Designing an antibody Fv against an Acinetobacter protein

The target is a 4-oxalocrotonate tautomerase domain-containing protein from Acinetobacter.

Target sequence: MLKVSICECRTRKEELEKALTNQIAELVNKFEIETGVNVRDIYLNFTDVSEIDRPDKYVFTSVTVRTLESD

Starting Fv, with the heavy (H:) and light (L:) chains each numbered sequentially: VH: EVQLQESGAELVRPGTSVKMSCKAAGYLFTYYTMGWVKQRPGHGLEWIGDIDPANGKINYNEKFKGKATLTADTSSSTAYMQLSSLTSEDSALYYCARGLFYDPGSFAYWGQGTLVTVSA VL: DIVMTQSPASLSASVGETVTITCRASENVKSELTWYQQKQGKSPQLLVYNAYFLQEGVPSRFSGSGSGTQFSLKINSLQPEDFGSYYCQHDDSEPYTFGTGTKLEIK

Folding the sequences together gives this model.
Amino acid sequence: MLKVSICECRTRKEELEKALTNQIAELVNKFEIETGVNVRDIYLNFTDVSEIDRPDKYVFTSVTVRTLESD
Amino acid sequence: EVQLQESGAELVRPGTSVKMSCKAAGYLFTYYTMGWVKQRPGHGLEWIGDIDPANGKINYNEKFKGKATLTADTSSSTAYMQLSSLTSEDSALYYCARGLFYDPGSFAYWGQGTLVTVSA
Amino acid sequence: DIVMTQSPASLSASVGETVTITCRASENVKSELTWYQQKQGKSPQLLVYNAYFLQEGVPSRFSGSGSGTQFSLKINSLQPEDFGSYYCQHDDSEPYTFGTGTKLEIK
Repeated sequence: MLKVSICECRTRKEELEKALTNQIAELVNKFEIETGVNVRDIYLNFTDVSEIDRPDKYVFTSVTVRTLESD
Repeated sequence: EVQLQESGAELVRPGTSVKMSCKAAGYLFTYYTMGWVKQRPGHGLEWIGDIDPANGKINYNEKFKGKATLTADTSSSTAYMQLSSLTSEDSALYYCARGLFYDPGSFAYWGQGTLVTVSA
Repeated sequence: DIVMTQSPASLSASVGETVTITCRASENVKSELTWYQQKQGKSPQLLVYNAYFLQEGVPSRFSGSGSGTQFSLKINSLQPEDFGSYYCQHDDSEPYTFGTGTKLEIK
């Protein structure tokens, strides 16, 4: 059950997106300046931990980074 | 680490101009907007404007249009601000400040400040 | 221009206390609210952006809240290094404007 309104959920989601983007940009910038290696992609992995007869639930588990100079 | 190194203090006469610099290090210079902020005792902090070094786009606080001119040199990773037609009201500490990637108006890193003193 | 008003203007507190500083915007700035700390003789440092999110390296005893026109910065269990001046700032629209400041002093 939602703890906040649908409108507030949408606003909070946008705030989360901005925060994630800002933090990822800082980390990627630092990596690229220090190594000289360009980051191509970042993948965020979530695992389904849903239970029968309960609302669906996913949990964040890992990040995968792809660079142009690595496999 | 991110570092913003500003040019040294300036003692100047009314009616002249001054150009100060902000050398950026520790990040990709064109990746982030550079802002400038004025601080005077009793007047708090005032946003002057910002420049996007990637494309040269500048936003000025209307209060500082005609007073401040912002430029950036990507080859030296240096932002500049020129103040023209100086008066005693321009005596202040001037900071360069780097915004966040998605929130360029939220200043994550600051220079040490350039003190400008306008004296007859 | 959007006027940012902070309360209180000054505040005395002891180490270990919890304090709250407020910031009011004259117009709705959504969640585009940033908090800075400035120690005497030093440059401002970013504490909180988008009203809620801590900048890297900021201790978790700091927290931000609010939206629209009313915002708060809370500092739990004050430490000696937390004394100084605090400023809010909006970047919802140009010109960006800063709050009037709150000076936090040791009691």

All structures and effects described here are computed predictions of the binding interface, and none has been measured.

The first design carries H:Tyr27Leu + H:Tyr31Leu and is predicted to bind worse than the starting Fv. Both mutations replace an aromatic ring in CDR-H1 with a smaller aliphatic group. Neither Fv has a reliable placement on the target, so contacts cannot explain the difference. The starting sequence remains the baseline.

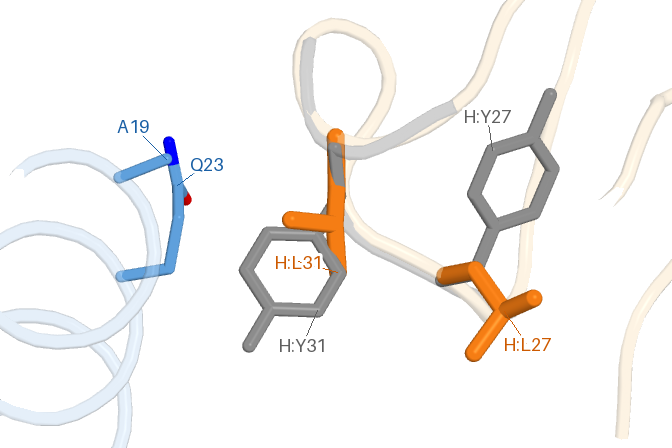
H:Tyr27Leu + H:Tyr31Leu near target Ala19 and Gln23, with the old binder overlaid on the new pose, old side chains in gray, new ones in orange and target residues in blue. The close-ups each come from a single predicted structure, whose polar contacts are dashed; the text goes by what most predictions agree on, which may be fewer bonds.

With H:Leu28Asn + L:Ser31Asn + L:Tyr52Phe, predicted affinity falls. Amides enter CDR-H1 and CDR-L1, and CDR-L2 loses a hydroxyl. The binding mode is still uncertain, and none of the mutations is kept.

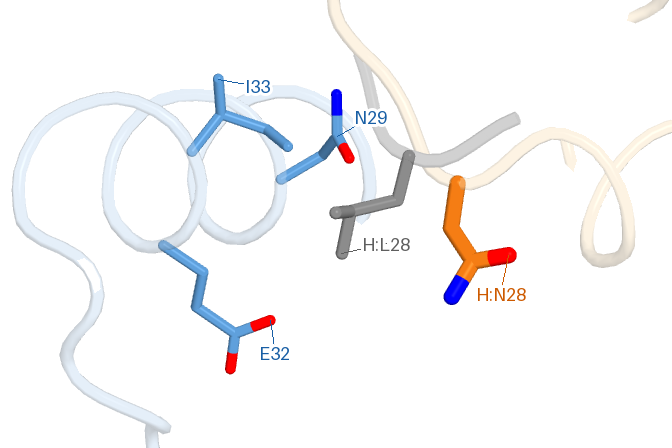
H:Leu28Asn with target Asn29, Glu32 and Ile33.

The combination H:Tyr31Thr + H:Leu100Trp + L:Phe53Leu is predicted to bind more weakly than the baseline. It removes rings from CDR-H1 and CDR-L2 and adds a large one to CDR-H3, again without a dependable pose to interpret.

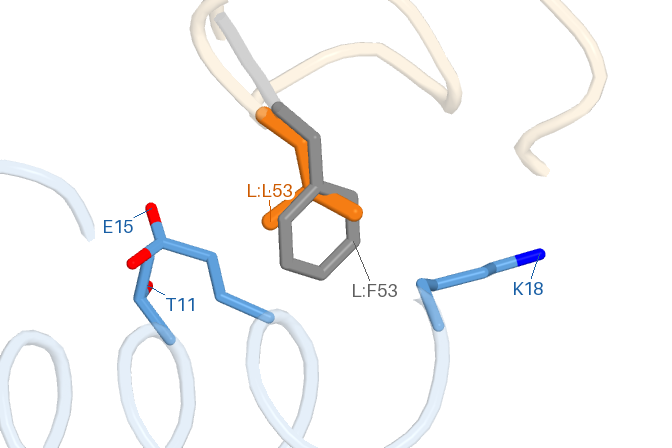
L:Phe53Leu near target Thr11, Glu15 and Lys18, with the old binder overlaid on the new pose.

Next, H:Leu28Tyr + H:Tyr31Gln + H:Arg98Tyr is predicted to impair binding. The tyrosine in CDR-H1 effectively moves from position 31 to 28, and the base of CDR-H3 loses a positive charge. The Fv's position remains unresolved, and the baseline is unchanged.

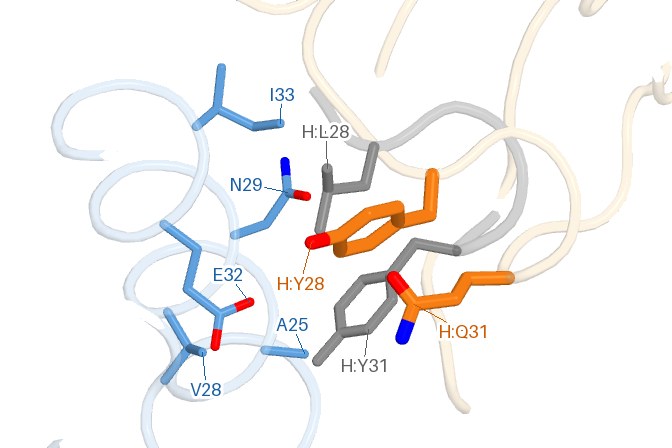
H:Leu28Tyr + H:Tyr31Gln with target Ala25, Val28, Asn29, Glu32 and Ile33.

For H:Leu28Trp + H:Phe101Tyr + L:Tyr52Arg, predicted affinity rises. A credible pose now appears along a helical stretch of the target. H:Trp28 lies against the target's Asn29, Glu32 and Ile33 and makes a backbone hydrogen bond with Asn29. H:Tyr101, in CDR-H3, rests on target Thr21 and Ala25 and makes a backbone hydrogen bond with Asn22. At the other end, L:Arg52 forms a salt bridge with target Glu15, although it also lies against the like-charged Arg12.

A broad indole can cover both isoleucine and the carbon portions of polar side chains, while arginine complements glutamate. Together they may anchor the two ends of the site, but we cannot divide the credit among the three mutations. This design becomes the baseline.

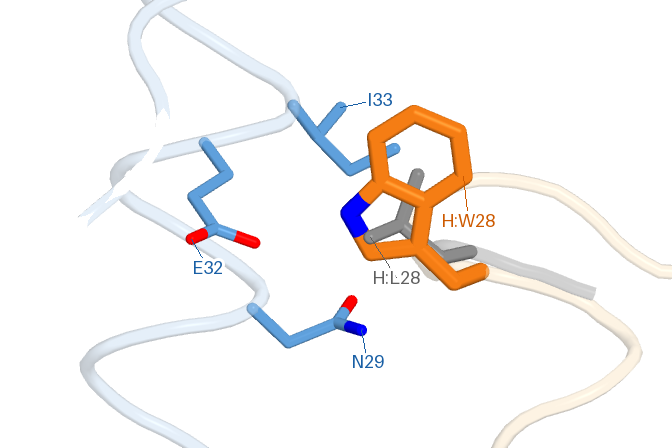
H:Leu28Trp with target Asn29, Glu32 and Ile33.

On this background, L:Tyr49Leu + L:Asn50Ser leaves predicted affinity about the same. The framework residue L:Tyr49 sits against target Ala19 and hydrogen-bonds to Gln23, whereas leucine only grazes Asn22. In CDR-L2, position 50 trades faint contact with target Lys18 and Asn22 for faint contact with Glu15. The tyrosine's hydrogen bond may therefore be dispensable, unless the serine compensates for it. The baseline stays.

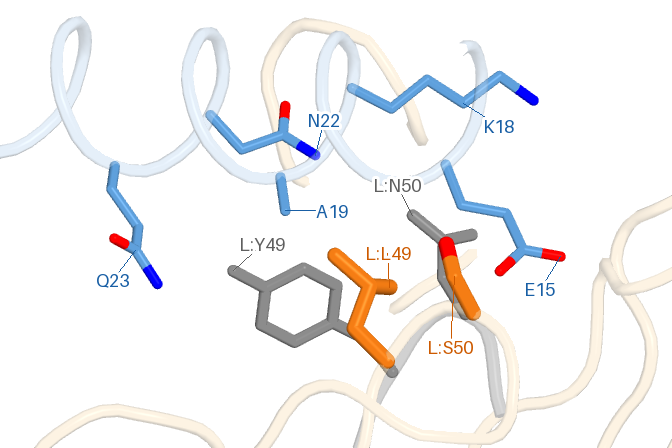
L:Tyr49Leu + L:Asn50Ser with target Glu15, Lys18, Ala19, Asn22 and Gln23.

A design with H:Arg98Met + L:Phe53Met is predicted to bind worse. In the baseline, H:Arg98 forms a salt bridge with target Glu26, and L:Phe53 covers target Glu15 and Ala19. Methionine offers neither a charge nor a flat ring, and the pose becomes uncertain. Either loss could be responsible, and both mutations are dropped.

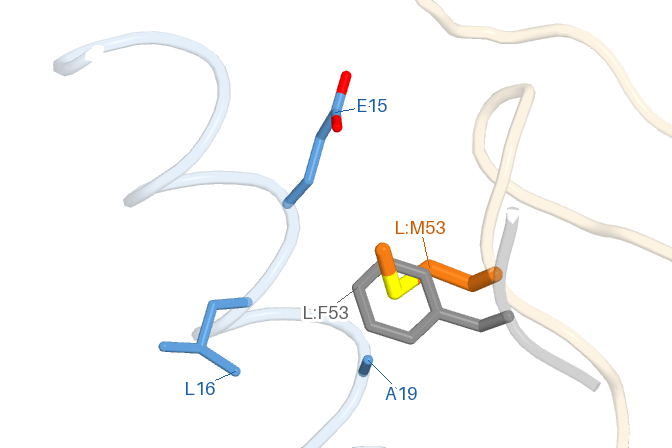
L:Phe53Met with target Glu15, Leu16 and Ala19.

The single mutation H:Tyr31Asp is predicted to improve binding. Where the tyrosine only brushes target Asn29, aspartate hydrogen-bonds to it. A short carboxylate is a good acceptor for an asparagine amide, which plausibly explains the gain, though the pose also shifts and may contribute. The earlier leucine, threonine and glutamine at this position came with other mutations and without a settled pose, so they offer no clean comparison. H:Asp31 joins the baseline.

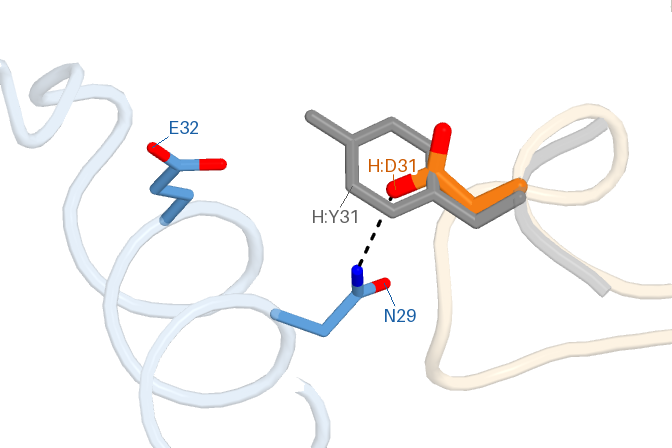
H:Tyr31Asp with target Asn29 and Glu32.

With H:Tyr27His + H:Tyr32Arg + L:Asn50Thr, predicted affinity decreases sharply. All three original residues touch the target only lightly: H:Tyr27 at Asn29 and Ile33, H:Tyr32 at Ala25, Glu26 and Asn29, and L:Asn50 at Lys18. Such slight contacts do not explain why the design loses its defined pose. The tyrosines may help shape CDR-H1, and the baseline retains all three residues.

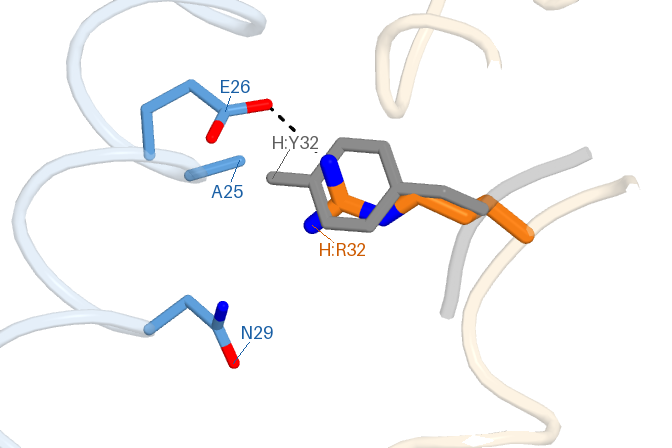
H:Tyr32Arg with target Ala25, Glu26 and Asn29.

The design H:Tyr27Arg + H:Asp103Phe + L:Ser31Ala is predicted to bind far more weakly. In the baseline, H:Asp103 pairs with target Lys18 and hydrogen-bonds to Asn22, while L:Ser31 touches and hydrogen-bonds to target Glu15. Phenylalanine and alanine side chains cannot make these bonds, and the peripheral H:Tyr27 is replaced as well. No reliable pose remains, perhaps because polar partners disappear from two loops at once. The design is set aside.

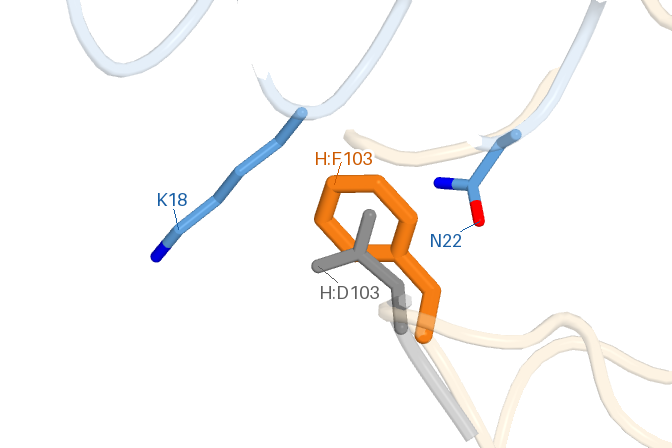
H:Asp103Phe with target Lys18 and Asn22.

Predicted affinity falls steeply with H:Arg98Lys + H:Tyr101Ala + L:Ser31Lys. Lysine keeps the charge that H:Arg98 presents to target Glu26, but has a different reach and fewer hydrogen-bond donors. Alanine removes the ring that H:Tyr101 lays on target Ala25. L:Lys31 could in principle pair with target Glu15, yet it is much longer than the serine bonded there. The model cannot place this Fv securely, so the causes stay entangled and the baseline holds.

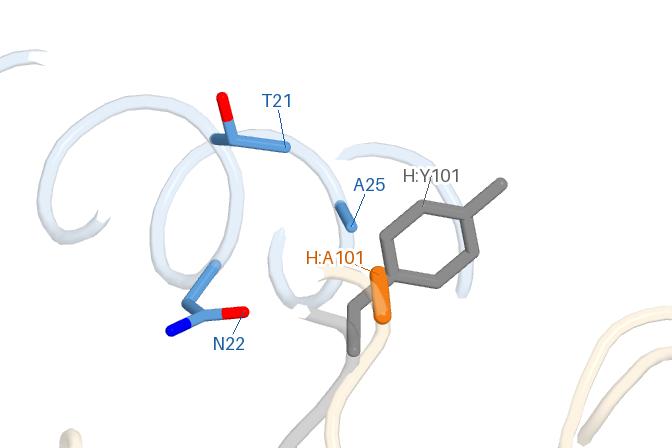
H:Tyr101Ala with target Thr21, Asn22 and Ala25.

Introducing H:Trp28Phe + H:Tyr101Phe + L:Arg52Tyr is predicted to impair binding severely. The last two mutations restore starting residues, removing a hydroxyl from CDR-H3 and the salt bridge to target Glu15. Phenylalanine at H:28 is smaller than tryptophan and lacks its ring NH, the likely donor in a hydrogen bond that the baseline makes to target Glu32. The pose is no longer well defined. This supports keeping the three baseline residues as a group, without showing which matters most.

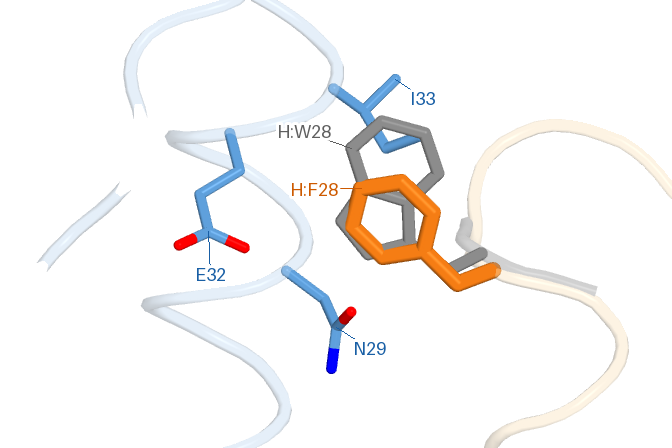
H:Trp28Phe with target Asn29, Glu32 and Ile33.

The pair H:Tyr102Val + L:Phe53Tyr is predicted to bind more tightly. Like the tyrosine it replaces, H:Val102 sits against target Lys18 and Thr21 and makes a backbone hydrogen bond with Asn22. L:Tyr53 covers target Glu15 and Ala19 just as phenylalanine does. The unchanged contacts do not account for the gain, although they suggest that H:102 needs no ring to reach its partners. Both mutations are carried forward.

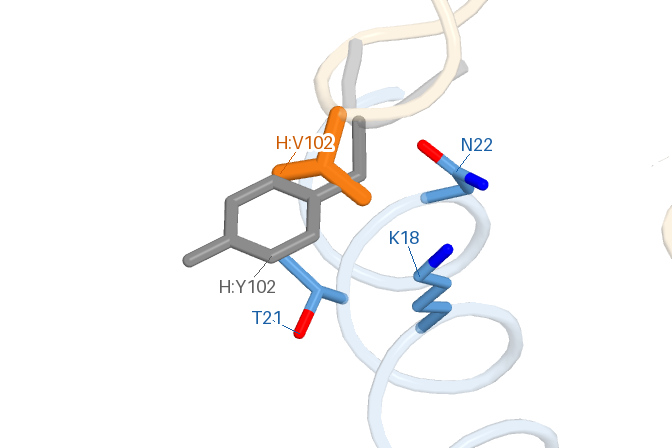
H:Tyr102Val with target Lys18, Thr21 and Asn22.

On its own, H:Tyr32Gln is predicted to bind much worse. In the current baseline H:Tyr32 rests against target Glu26, and with glutamine the Fv has no trustworthy pose. Here the loss belongs to a single position. The earlier design with arginine here also fared badly, so the ring probably provides packing or loop support that flexible polar side chains cannot. Tyrosine stays.

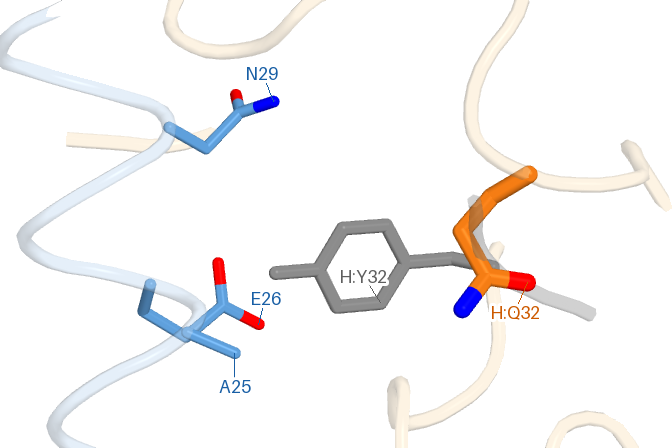
H:Tyr32Gln with target Ala25, Glu26 and Asn29.

For H:Arg98Lys + H:Tyr101His, predicted affinity decreases greatly. The mutations alter the salt bridge partner of target Glu26 and put a smaller, more polar ring where tyrosine covers target Thr21 and Ala25. Both look conservative, yet the pose becomes unreliable. Shape may matter here beyond charge or aromaticity, though the two effects cannot be separated. Neither mutation is retained.

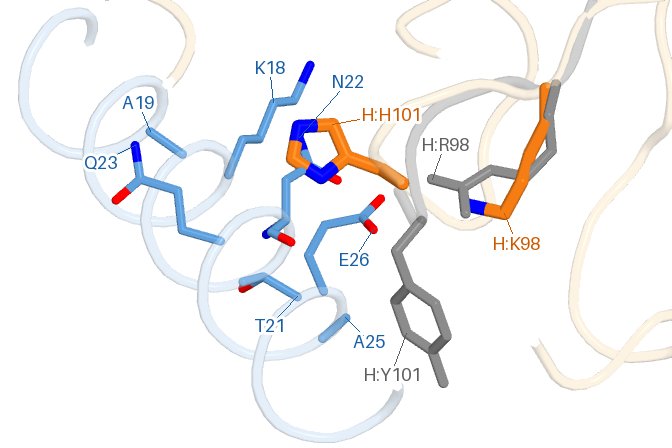
H:Arg98Lys + H:Tyr101His overlaid on the earlier design's pose, with target Lys18, Thr21, Asn22, Ala25 and Glu26.

With H:Asp103Thr + L:Asn50Leu, predicted affinity increases. H:Thr103 gives up the salt bridge to target Lys18, but lies against that residue and keeps the hydrogen bond to Asn22. L:Leu50 fits against target Lys18 and Ala19, which asparagine scarcely reaches, and L:Tyr49 gains contact with Asn22.

Lysine has a long hydrocarbon stem, and covering it may be worth more than an exposed salt bridge. Unlike the phenylalanine tried earlier at H:103, threonine is also small and able to hydrogen-bond. The gain belongs to the pair, which enters the baseline.

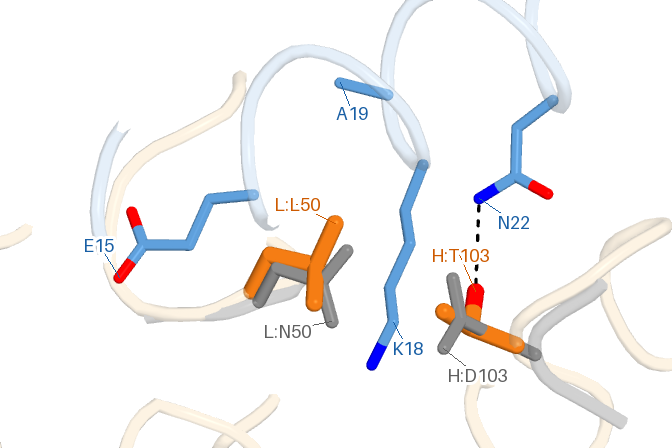
H:Asp103Thr + L:Asn50Leu with target Glu15, Lys18, Ala19 and Asn22.

The design H:Trp28Tyr + H:Arg98Lys + L:Leu50Arg is predicted to bind far worse. It shrinks the ring over target Asn29, Glu32 and Ile33, changes the partner of Glu26, and puts a positive charge where leucine meets target Lys18 and Ala19. Repulsion from Lys18 is plausible, but without a dependable pose we cannot single out a cause. The baseline is kept.

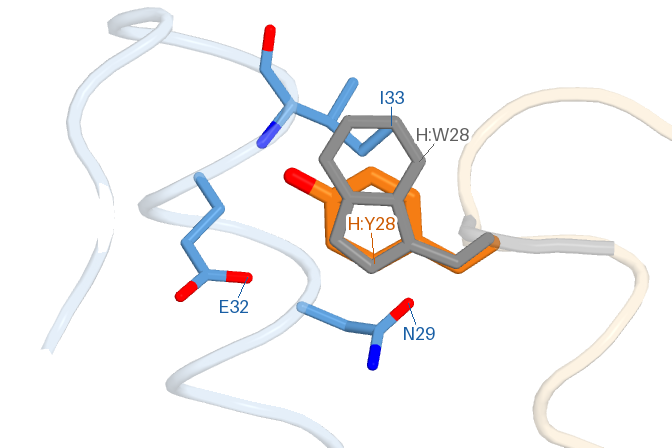
H:Trp28Tyr overlaid on the earlier design's pose, with target Asn29, Glu32 and Ile33.

The best design overall therefore carries H:Leu28Trp + H:Tyr31Asp + H:Phe101Tyr + H:Tyr102Val + H:Asp103Thr + L:Asn50Leu + L:Tyr52Arg + L:Phe53Tyr. It is predicted to bind far better than the starting Fv, with moderate confidence in the modelled interface.

Final sequence: VH: EVQLQESGAELVRPGTSVKMSCKAAGYWFTDYTMGWVKQRPGHGLEWIGDIDPANGKINYNEKFKGKATLTADTSSSTAYMQLSSLTSEDSALYYCARGLYVTPGSFAYWGQGTLVTVSA VL: DIVMTQSPASLSASVGETVTITCRASENVKSELTWYQQKQGKSPQLLVYLARYLQEGVPSRFSGSGSGTQFSLKINSLQPEDFGSYYCQHDDSEPYTFGTGTKLEIK

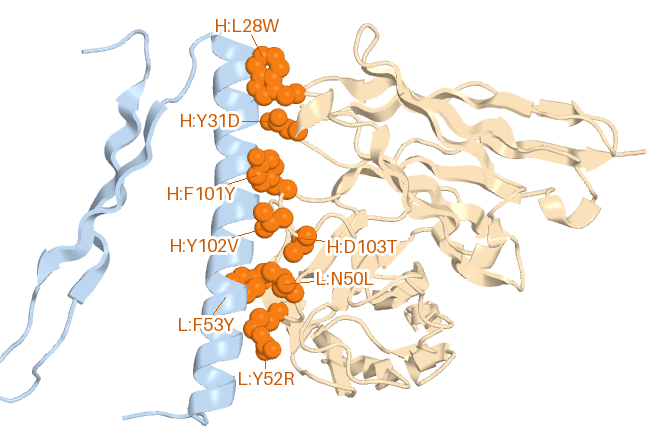
The whole final complex, with the target in pale blue, the binder in pale orange and side chains that differ from the start as orange spheres.

The predictions favor a binder that follows the target's helical surface from Arg12 to Ile33. At the Ile33 end, they favor tryptophan at H:28 and a short hydrogen-bond acceptor, aspartate, at H:31 facing target Asn29. In the middle, H:Arg98 pairs with target Glu26 and H:Tyr101 covers Ala25. Target Asn22 is the hub, touched by H:Leu100 and hydrogen-bonded through backbone interactions with H:Tyr101 and H:Val102, as well as by H:Thr103.

Around target Lys18 and Ala19, the favored design packs compact, uncharged side chains at H:102, H:103 and L:50, while L:Glu32 supplies a salt bridge to the lysine. Target Glu15 is met by a small hydroxyl at L:31, arginine at L:52 and an aromatic ring at L:53.

The clearest change to avoid is glutamine in place of H:Tyr32, even though that tyrosine is not among the final design's main contacts. The predictions also argue against smaller rings at H:28, replacing H:Tyr27, H:Arg98 or H:Tyr101, a bulky nonpolar group at H:103 and a positive charge at L:50, with the caution that each of these was tested only alongside other mutations.